Reading binder swaps against a DUF1877 family protein

A tyrosine flanked by two glycines sits in a loop of the target, a bacterial DUF1877 family protein, where it meets an 82-residue minibinder. Every structure and binding verdict here comes from computation, with no experiment behind it.

Target sequence: MECPRLTRIRSGGRRSAPSNCRQSWRPKRRRHVTCTRKTTMSMIGNFLQITPEQLEAMHADPALVTKTLYPEDVDRYPGIDVDKAWQAIHFLLVGDPWKGDGPLALAVLNGPEIGDDAGYGPATYLTPEEVRDVAAALEPITPEQLGQRFDPTAMMAQQIYPEIWDEDDEEELIEYITEGYQEVRSYYLDAAAKGNAMLKYVN

Starting binder: MIKVRLFDPKEGEEWSFKISEEELKEIIEEYEEDVEDEEDLANLELFLDVYNFVQKMKEEKKKFRMGPVKIGGESYILIVNL

Computed backbone of the complex, before any changes:
């Protein structure tokens, strides 16, 4: 599948005239943009529980968010991620690709923004109270129950990232989603028990 | 400057460029006047989608927007930073 050839549109005179014209042909002059292409890109859904004191510090100094998400001297990320399953988990919890009401809609996406761009938008946060509300809403929804909501036709029609949900091995796709969901559910229950806040971001 | 990223979710490919709001308006007008082929139409669709994202970001007072688009009949994720 090709992008609409944006990298081949440049400002200025780097184009050759076409070789085949029964009369002189000149490409029209348009403003062009210089495109950069990157490959092997993914959008990864991330969660990091933080203490209430850390959240207060981040409100006072939003630059701390980036330093916390991307520390220079650690080998391992202290939070969790669900790889590319974040939008599928959200959609199956809420029934909408992006939006929703109530604690389930705050579990993966949504919430107030904090700090600078973390990759694909700024992080969003949940207060310790909101983390408790989300955990309570997630607790009764088992990974098996979430997997029973799998609907590849609806998910493809709604362009649920990464748009692979109608591919052949349905059982593998369900497992991919439900394993990520189990991690998110367990993480929220742990954060709630600790009285922690949450940061959520896509990178 | 507007930072634009067009992401192909299935292939994991991303195309990016920067454009001013004035340049965006000028490019749209140029394409609207003289669409010659499917590539021109696809580029016009892209720039119109960027324009729409920017207008919604202004209305919502947001500096980031991401969402699905169709360009040339193909699905992408459009990502815009102001």
């Amino acid at each position: 599948m090709e992008c609409p050839r944006l990298t081949r549109i440049r400002s200025g005179g780097r184009r050759s005239a076409p070789s085949n014209c029964r009369q002189s042909w000149r490409p029209k002059r348009r403003r062009h943009v210089t495109c950069t292409r990157k490959t092997t890109m993914s959008m990864i859904g991330n969660f990091l529980q933080i203490t209430p004191e850390q959240l207060e510090a981040m409100h006072a100094d939003p630059a701390l968010v980036t330093k916390t998400l991307y520390p220079e001297d650690v080998d391992r990320y202290p939070g969790i991620d669900v790889d590319k399953a974040w939008q599928a988990i959200h959609f199956l919890l809420v029934g909408d690709p992006w939006k929703g009401d109530g604690p389930l809609a705050l579990a993966v996406l949504n919430g107030p923004e904090i700090g600078d761009d973390a990759g694909y938008g700024p992080a969003t946060y949940l207060t310790p109270e909101e983390v408790r509300d989300v955990a309570a809403a997630l607790e009764p929804i088992t990974p098996e129950q979430l997997g029973q909501r799998f609907d590849p036709t609806a998910m493809m029609a709604q362009q649920i990232y990464p748009e692979i949900w109608d591919e052949d091995d349905e059982e593998e796709l369900i497992e991919y989603i439900t394993e990520g969901y189990q991690e998110v559910r367990s993480y929220y229950l742990d954060a709630a028990a600790k009285g922690n806040a949450m940061l959520k971001y896509v990178n | 400057m507007i930072k634009v990223r067009l992401f192909d979710p299935k292939e994991g490919e991303e195309w990016s460029f920067k454009i001013s709001e004035e340049e965006l308006k000028e490019i749209i007008e140029e394409y609207e006047e003289d669409v010659e082929d499917e590539e021109d139409l696809a580029n016009l669709e892209l720039f119109l989608d960027v324009y729409n994202f920017v207008q919604k970001m202004k209305e919502e007072k947001k500096k980031f927007r991401m969402g699905p688009v169709k360009i040339g009949g193909e699905s992408y994720i459009l990502i815009v930073n102001l």

All swaps are in the binder, and target residues are marked as such. Each mutant is compared with the parent sequence, the best design up to that point.

1. Q: Loop residue Pro9 rests against target Tyr161, Pro162 and Glu163, Gly12 makes backbone hydrogen bonds with target Thr40 and Met41, and Asn43 grazes target Leu6. How do P9M, G12V and N43F rate for predicted binding? A: Very harmful, most likely. Met9 keeps its neighbours and Phe43 gains contacts, but Val12 loses the Met41 bond and the binder shifts. A side chain at position 12 may crowd the paired backbones.

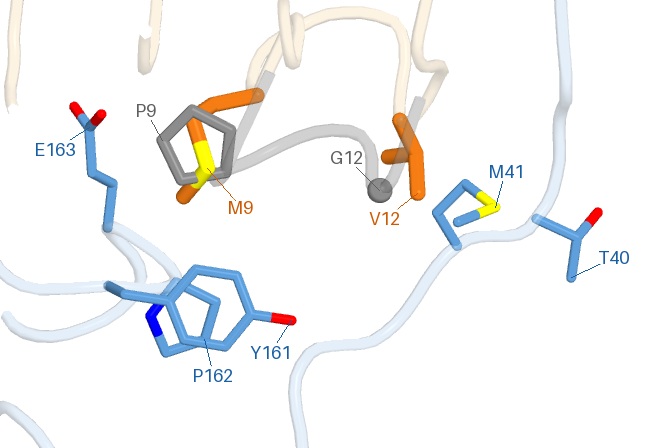
P9M and G12V near target Thr40, Met41 and Tyr161, with old side chains gray, new ones orange and target residues blue. These views use one predicted model apiece and draw its polar contacts as dashes; the discussion ignores those that don't recur across predictions.

2. Q: In the second helix, Glu39 and Asn43 only brush the target, while Leu46 touches target Leu6. Would E39D, N43P and L46I disrupt binding? A: No, predicted binding looks undisturbed, and the parent sequence stays. Asp39 and Pro43 make no lasting contact, Ile46 still meets Leu6, and the binder shifts. The lost contacts probably contribute little.

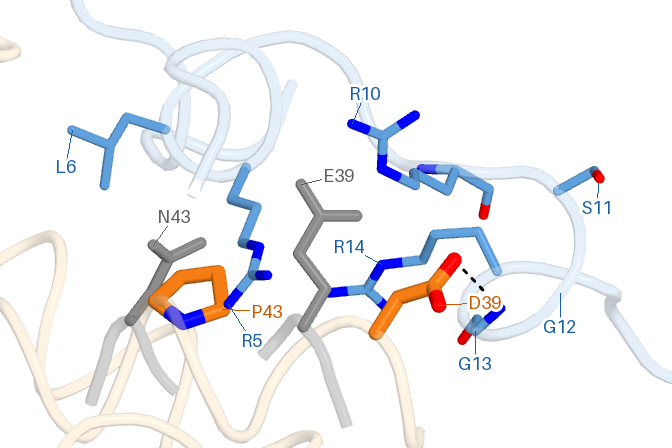
E39D and N43P near target Arg5, Leu6 and Arg10.

3. Q: Glu30 hydrogen-bonds to the backbone of target Arg31, Glu39 skims target Ile9, and Phe64 lies against target Tyr120, Gly121 and Pro122. Is the E30R, E39L, F64P mutant predicted to bind more strongly? A: No, it appears far weaker, with no reliable placement on the target. Proline removes an aromatic ring and may distort the third strand, while Arg30 could repel nearby target arginines.

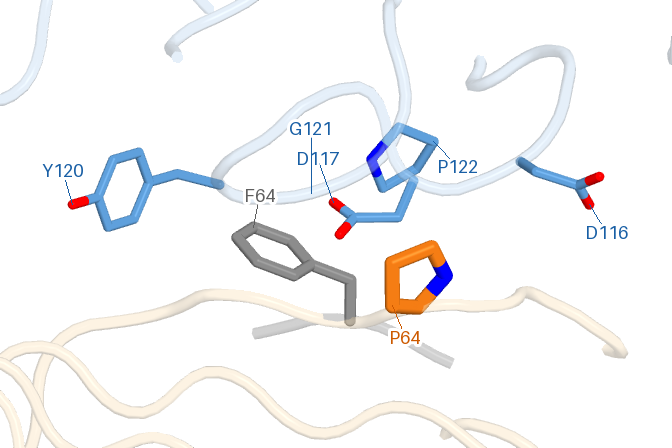
F64P near target Tyr120, Gly121 and Pro122.

4. Q: Ile19 and Asn43 lightly touch target Val33 and Leu6, respectively, and Ile79 contacts target Met43 and Tyr120. What verdict describes the predicted effect of I19N, N43Q and I79P? A: Decline, and a steep one. The model cannot settle on a bound arrangement. Proline lacks the backbone NH used in strand pairing, so Pro79 in the fourth strand is a plausible cause.

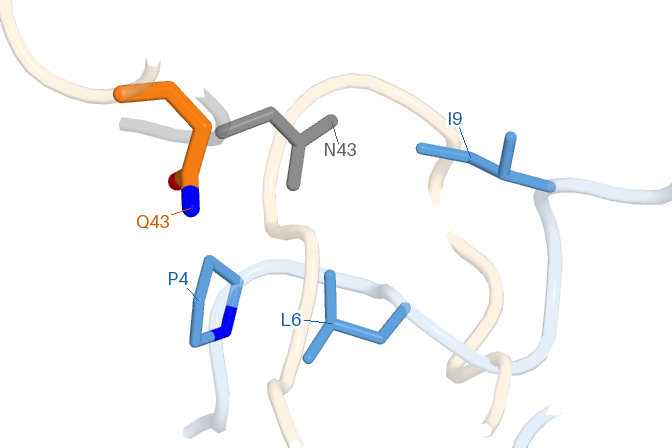
N43Q laid onto the parent's pose, near target Pro4, Leu6 and Ile9.

5. Q: Lys10 grazes target Pro162 and Glu163, Glu13 and Glu26 form salt bridges with target Arg37 and Arg31, and Ile77 touches target Met43. How do K10E, E13P, E26Q and I77L rate for predicted binding? A: Severely harmful, most likely. No dependable complex emerges. Both bridging charges are gone, and Pro13 may deform the second strand, which pairs with the target.

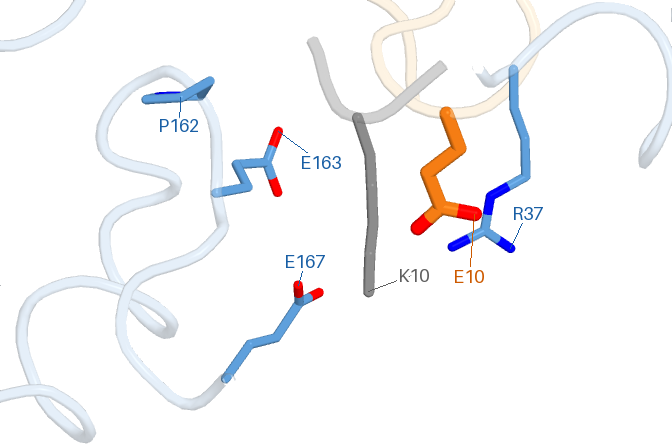
K10E near target Arg37, Pro162 and Glu163.

6. Q: Glu13 bridges to target Arg37, Ser16 pairs its backbone with target Thr36, Val35 has no regular partner, and Asn43 brushes target Leu6. Would E13D, S16T, V35I and N43Y disrupt binding? A: No, they enhance predicted binding, and this mutant becomes the parent sequence. Asp13 and Thr16 preserve the old interactions, and Ile35 stays clear. Tyr43 leans on Leu6 and hydrogen-bonds to the backbone of target Pro4. Its reach and hydroxyl may help, though no swap is tested alone.

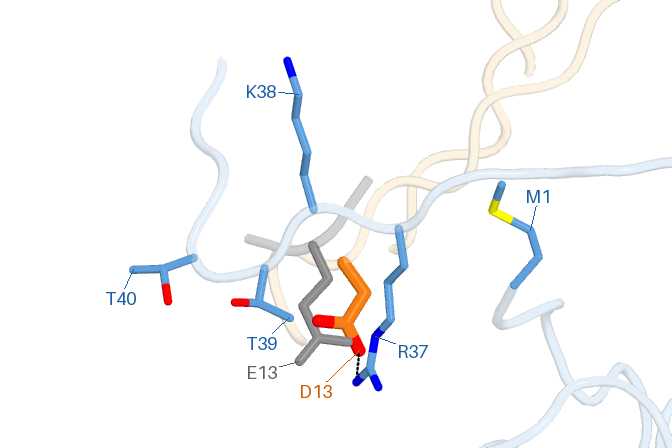
E13D near target Arg37, Lys38 and Thr39.

7. Q: Phe7 sits against target Met41, Met43 and Tyr161. Glu14 pairs with the backbone of target Lys38, touches Met41 and hydrogen-bonds to target Tyr120, while Glu23 skims target Arg31. Is the F7Y, E14L, E23D mutant predicted to bind more strongly? A: No, it appears much weaker, and its position is uncertain. A hydroxyl at position 7 may suit those largely nonpolar surroundings poorly, but the three effects cannot be separated.

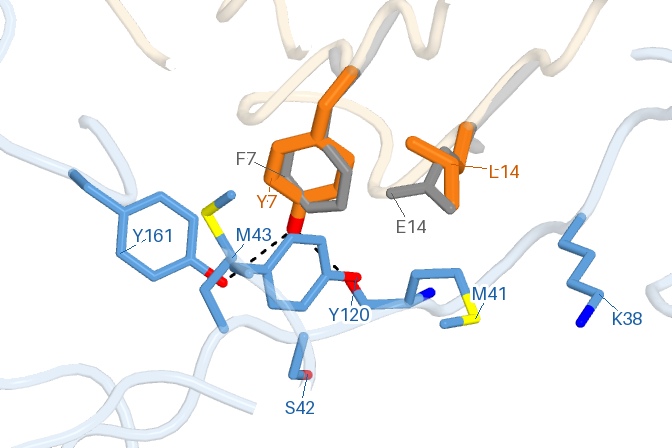
E14L and F7Y near target Lys38, Met41, Tyr120 and Tyr161.

8. Q: Glu30 now only grazes target Arg29 to Arg31, Pro68 touches target Trp98 and Gln159, and Ile79 meets target Met43 and Tyr120. What verdict describes the predicted effect of E30D, P68S and I79M? A: Improvement, and all three carry forward. Asp30 remains peripheral and Met79 keeps both partners. Ser68 hydrogen-bonds to Trp98, while the binder's Val69, Lys70 and Ser75 newly engage Gln159. Removing proline may let the third strand settle closer.

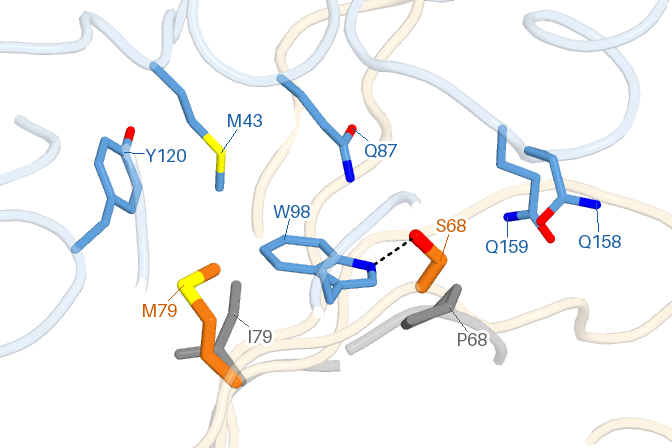
P68S and I79M near target Met43, Trp98, Tyr120 and Gln159.

9. Q: Glu26 forms a salt bridge with target Arg31, Glu39 brushes target Thr7, and Met66 rests on target Trp98. How do E26M, E39N and M66F rate for predicted binding? A: Very harmful, most likely. Met26 touches Arg31 without the charge pairing, Asn39 bonds to the backbone of target Leu6, and Phe66 still meets Trp98. The lost bridge or the rigid ring could be responsible.

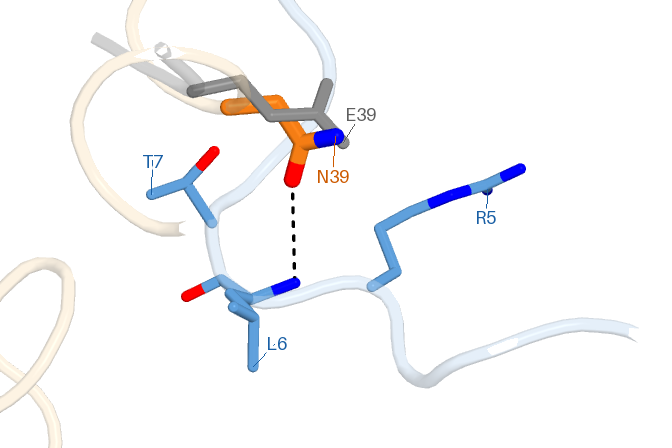
E39N near target Arg5, Leu6 and Thr7.

10. Q: Pro9 touches target Tyr161, Gly12 pairs with target Thr40 and Met41, and Met66 contacts target Trp98. Would P9E, G12D and M66Y disrupt binding? A: Yes, predicted binding is badly disrupted. Glu9 brings a like charge near target Glu163, and Asp12 loses the Met41 bond, as valine does. Tyr66 reaches target Met43 while the binder's Met79 loses it, which suggests crowding.

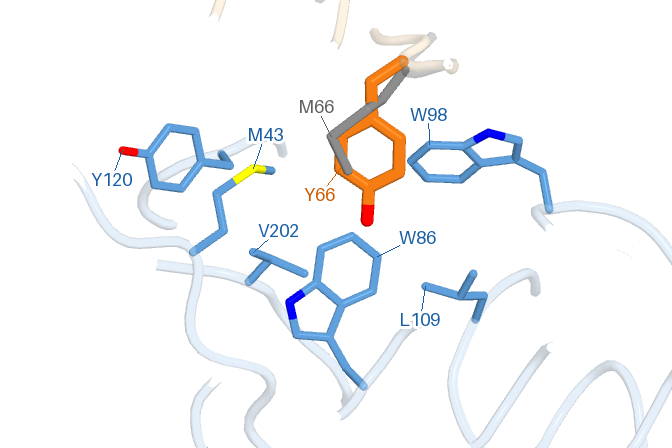
M66Y near target Met43, Trp98 and Tyr120.

11. Q: Glu14 now holds only its backbone bond with target Lys38, Met57 has no lasting target contact, and Lys70 touches target Gln159. Is the E14L, M57I, K70I mutant predicted to bind more strongly? A: Yes, it appears stronger and becomes the parent sequence. Leu14 keeps the backbone bond and adds contact with target Met41, plausibly a good nonpolar match. Ile57 stays clear and Ile70 retains Gln159. E14L is thus unlikely to explain mutant 7 by itself, although the parent differs.

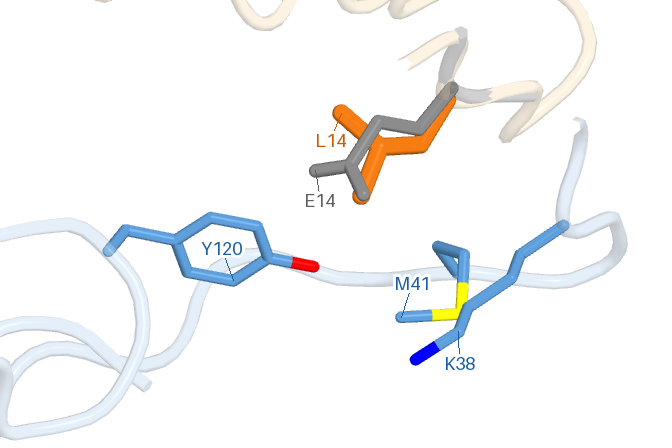
E14L near target Lys38, Met41 and Tyr120.

12. Q: Thr16 pairs with target Thr36, and Asp30 now bridges to target Arg31. Phe64 covers target Tyr120 to Pro122 and bonds through its backbone to target Glu113. What verdict describes the predicted effect of T16S, D30E and F64N? A: Decline, a large one, with no trustworthy docking. Ser16 and Glu30 both occur in the starting binder, so suspicion falls on asparagine, probably too small and polar to replace the ring.

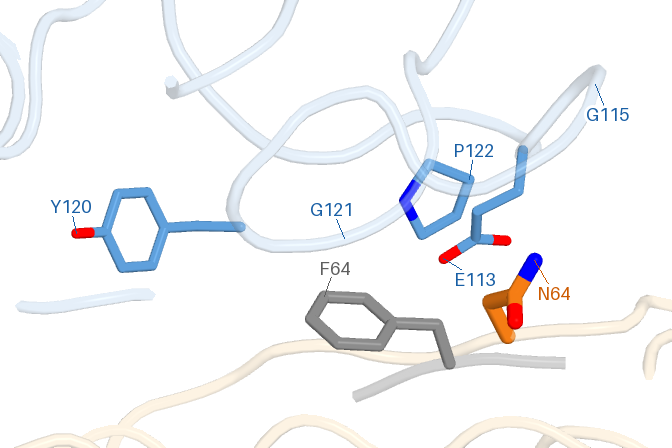
F64N near target Glu113, Tyr120 and Pro122.

13. Q: Asp13 bridges to target Arg37, Phe64 covers the target's Tyr120 loop, and Tyr76 skims target Arg5, Leu6 and Gln159. How do D13H, F64S and Y76L rate for predicted binding? A: Severely harmful, most likely. The binder again finds no convincing position. Losing the ring at position 64 is a recurring suspect, though losing the acid at 13 may also matter.

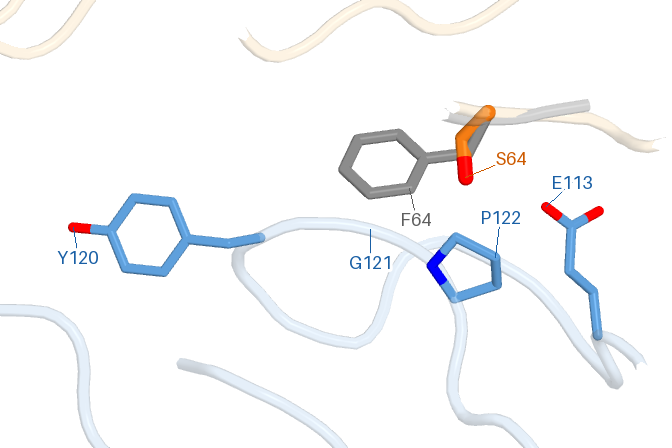
F64S laid onto the parent's pose, near target Glu113, Tyr120 and Pro122.

14. Q: Arg5 bridges to target Asp117 and bonds to the backbone of target Gly119, Tyr31 grazes target Trp25 and Arg26, and Val69 makes a backbone bond to target Gln159. Would R5M, Y31F and V69L disrupt binding? A: No, predicted binding looks undisturbed, and the parent sequence stays. Met5 trades its polar links for contact with target Tyr120, Phe31 settles against Trp25, and Leu69 keeps the bond. Nonpolar gains may offset polar losses.

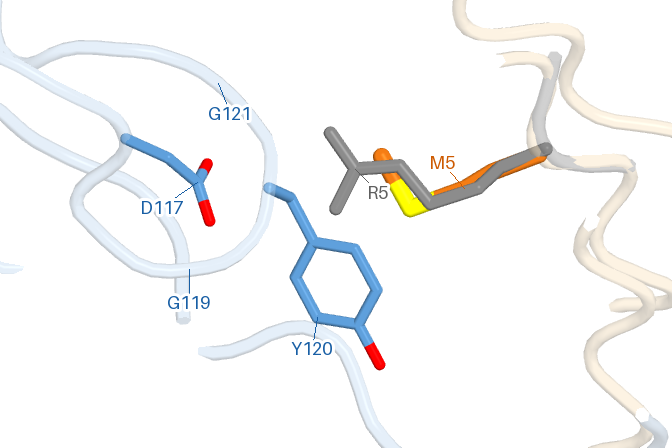
R5M near target Asp117, Gly119 and Tyr120.

15. Q: Phe7 meets target Met41, Met43 and Tyr161, and Trp15 meets target Cys3, Pro4 and Arg37. Glu36 bridges to target Arg26, and Ser75 hydrogen-bonds to target Gln159 and Glu163. Is the F7Y, W15M, E36Y, S75N mutant predicted to bind more strongly? A: No, it appears far weaker. Tyr7 adds hydrogen bonds to Met41 and Tyr161, but the binder shifts. Met15 loses Cys3 and Arg37, Tyr36 loses the bridge, and Asn75 drops the Gln159 bond. The new bonds apparently cannot repay these losses.

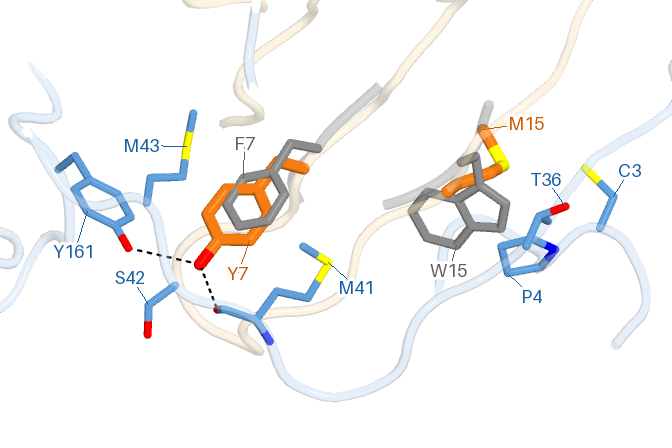
F7Y and W15M near target Cys3, Pro4, Met41 and Tyr161.

16. Q: Asp8 bridges to target Arg8, Thr16 pairs with target Thr36, Phe64 covers the target's Tyr120 loop, and Ile77 touches target Met43 and Tyr161. What verdict describes the predicted effect of D8H, T16L, F64Y and I77L? A: Decline, plain but milder than with the other position 64 mutants. His8 loses the bridge, while Leu16 and Leu77 add contacts with target Lys38 and Trp98. Tyr64 still covers the loop and bonds to its backbone, so keeping a ring may limit the damage. The contacts do not clearly explain the drop.

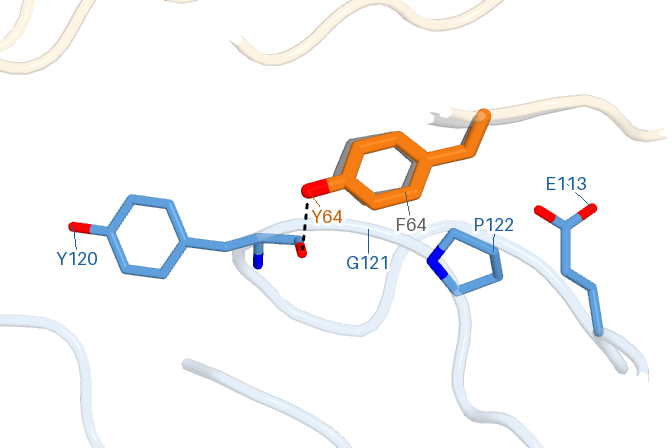
F64Y near target Glu113, Tyr120 and Pro122.

17. Q: Arg5 holds target Asp117 and Gly119, Glu26 bridges to target Arg31, Glu38 brushes target Thr7, and Ala42 touches target Leu6. How do R5K, E26N, E38K and A42G rate for predicted binding? A: Neutral, most likely, so the parent sequence stays. Lys5 keeps both links, Lys38 meets Thr7, Gly42 loosens from Leu6, and Asn26 lets go of Arg31. That bridge seems dispensable, which shifts suspicion in mutant 9 toward M66F.

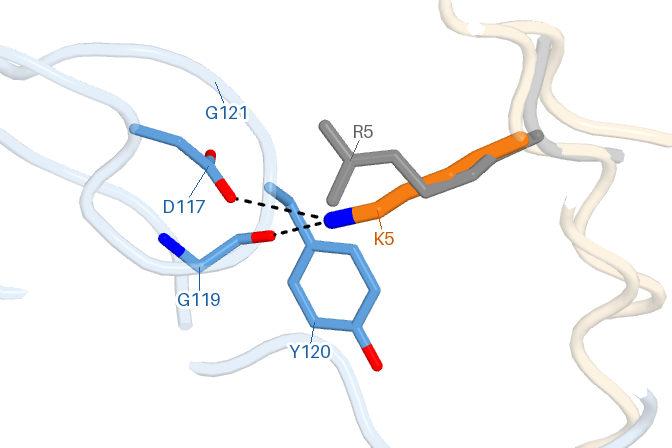
R5K near target Asp117, Gly119 and Tyr120.

18. Q: Arg5 holds target Asp117 and Gly119, Glu33 has no regular partner, and Lys62 rests against target Glu113. Would R5K, E33A and K62R disrupt binding? A: No, predicted binding looks undisturbed, and the parent sequence stays. Lys5 keeps both links and Ala33 stays clear. Arg62 gains a bridge to Glu113 and a bond to the backbone of target Gly111, but competing water may cancel their benefit.

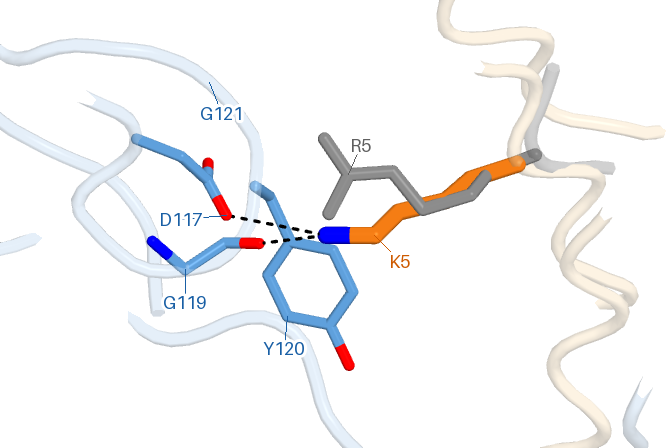
R5K beside target Asp117 and Gly119.

The best design is mutant 11, predicted to bind far better than the start and modelled with a confident interface. It carries E13D, E14L, S16T, E30D, V35I, N43Y, M57I, P68S, K70I and I79M.

Final binder: MIKVRLFDPKEGDLWTFKISEEELKEIIEDYEEDIEDEEDLAYLELFLDVYNFVQKIKEEKKKFRMGSVIIGGESYILMVNL

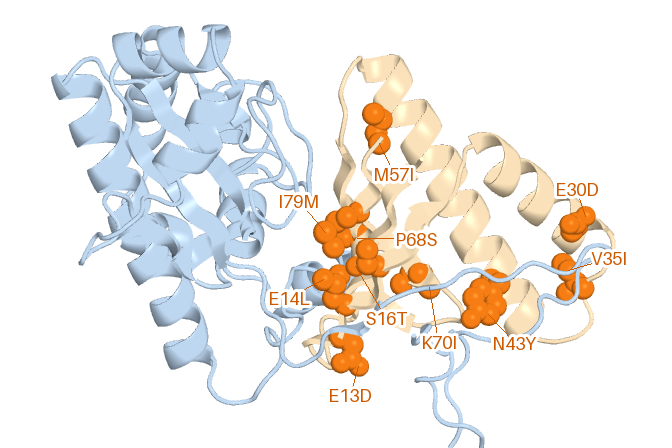
The whole final complex, with the target pale blue, the binder pale orange and the side chains changed from the start as orange spheres.

What does this target want? Since swaps always come in groups, single-position preferences remain inferences. The predictions favor a binder strand at positions 12 to 16 paired with target Thr36 to Met41, with glycine at 12, an acid at 13 facing target Arg37, leucine at 14 and tryptophan at 15. They favor nonpolar side chains around target Met43 and Tyr120: Phe7, Phe64, flexible Met66 and Met79, and Ile77. Tyr43 beside target Pro4 and Leu6, and Ser68 beside target Trp98, add hydrogen bonds in improved designs. Positions 5, 26 and 62 appear more forgiving.

The predictions argue against new prolines in strands, a side chain at 12, an acid at 9 near target Glu163, tyrosine at 7, rings at 66 and, most consistently, losing the ring at 64 that covers the target's Tyr120 loop.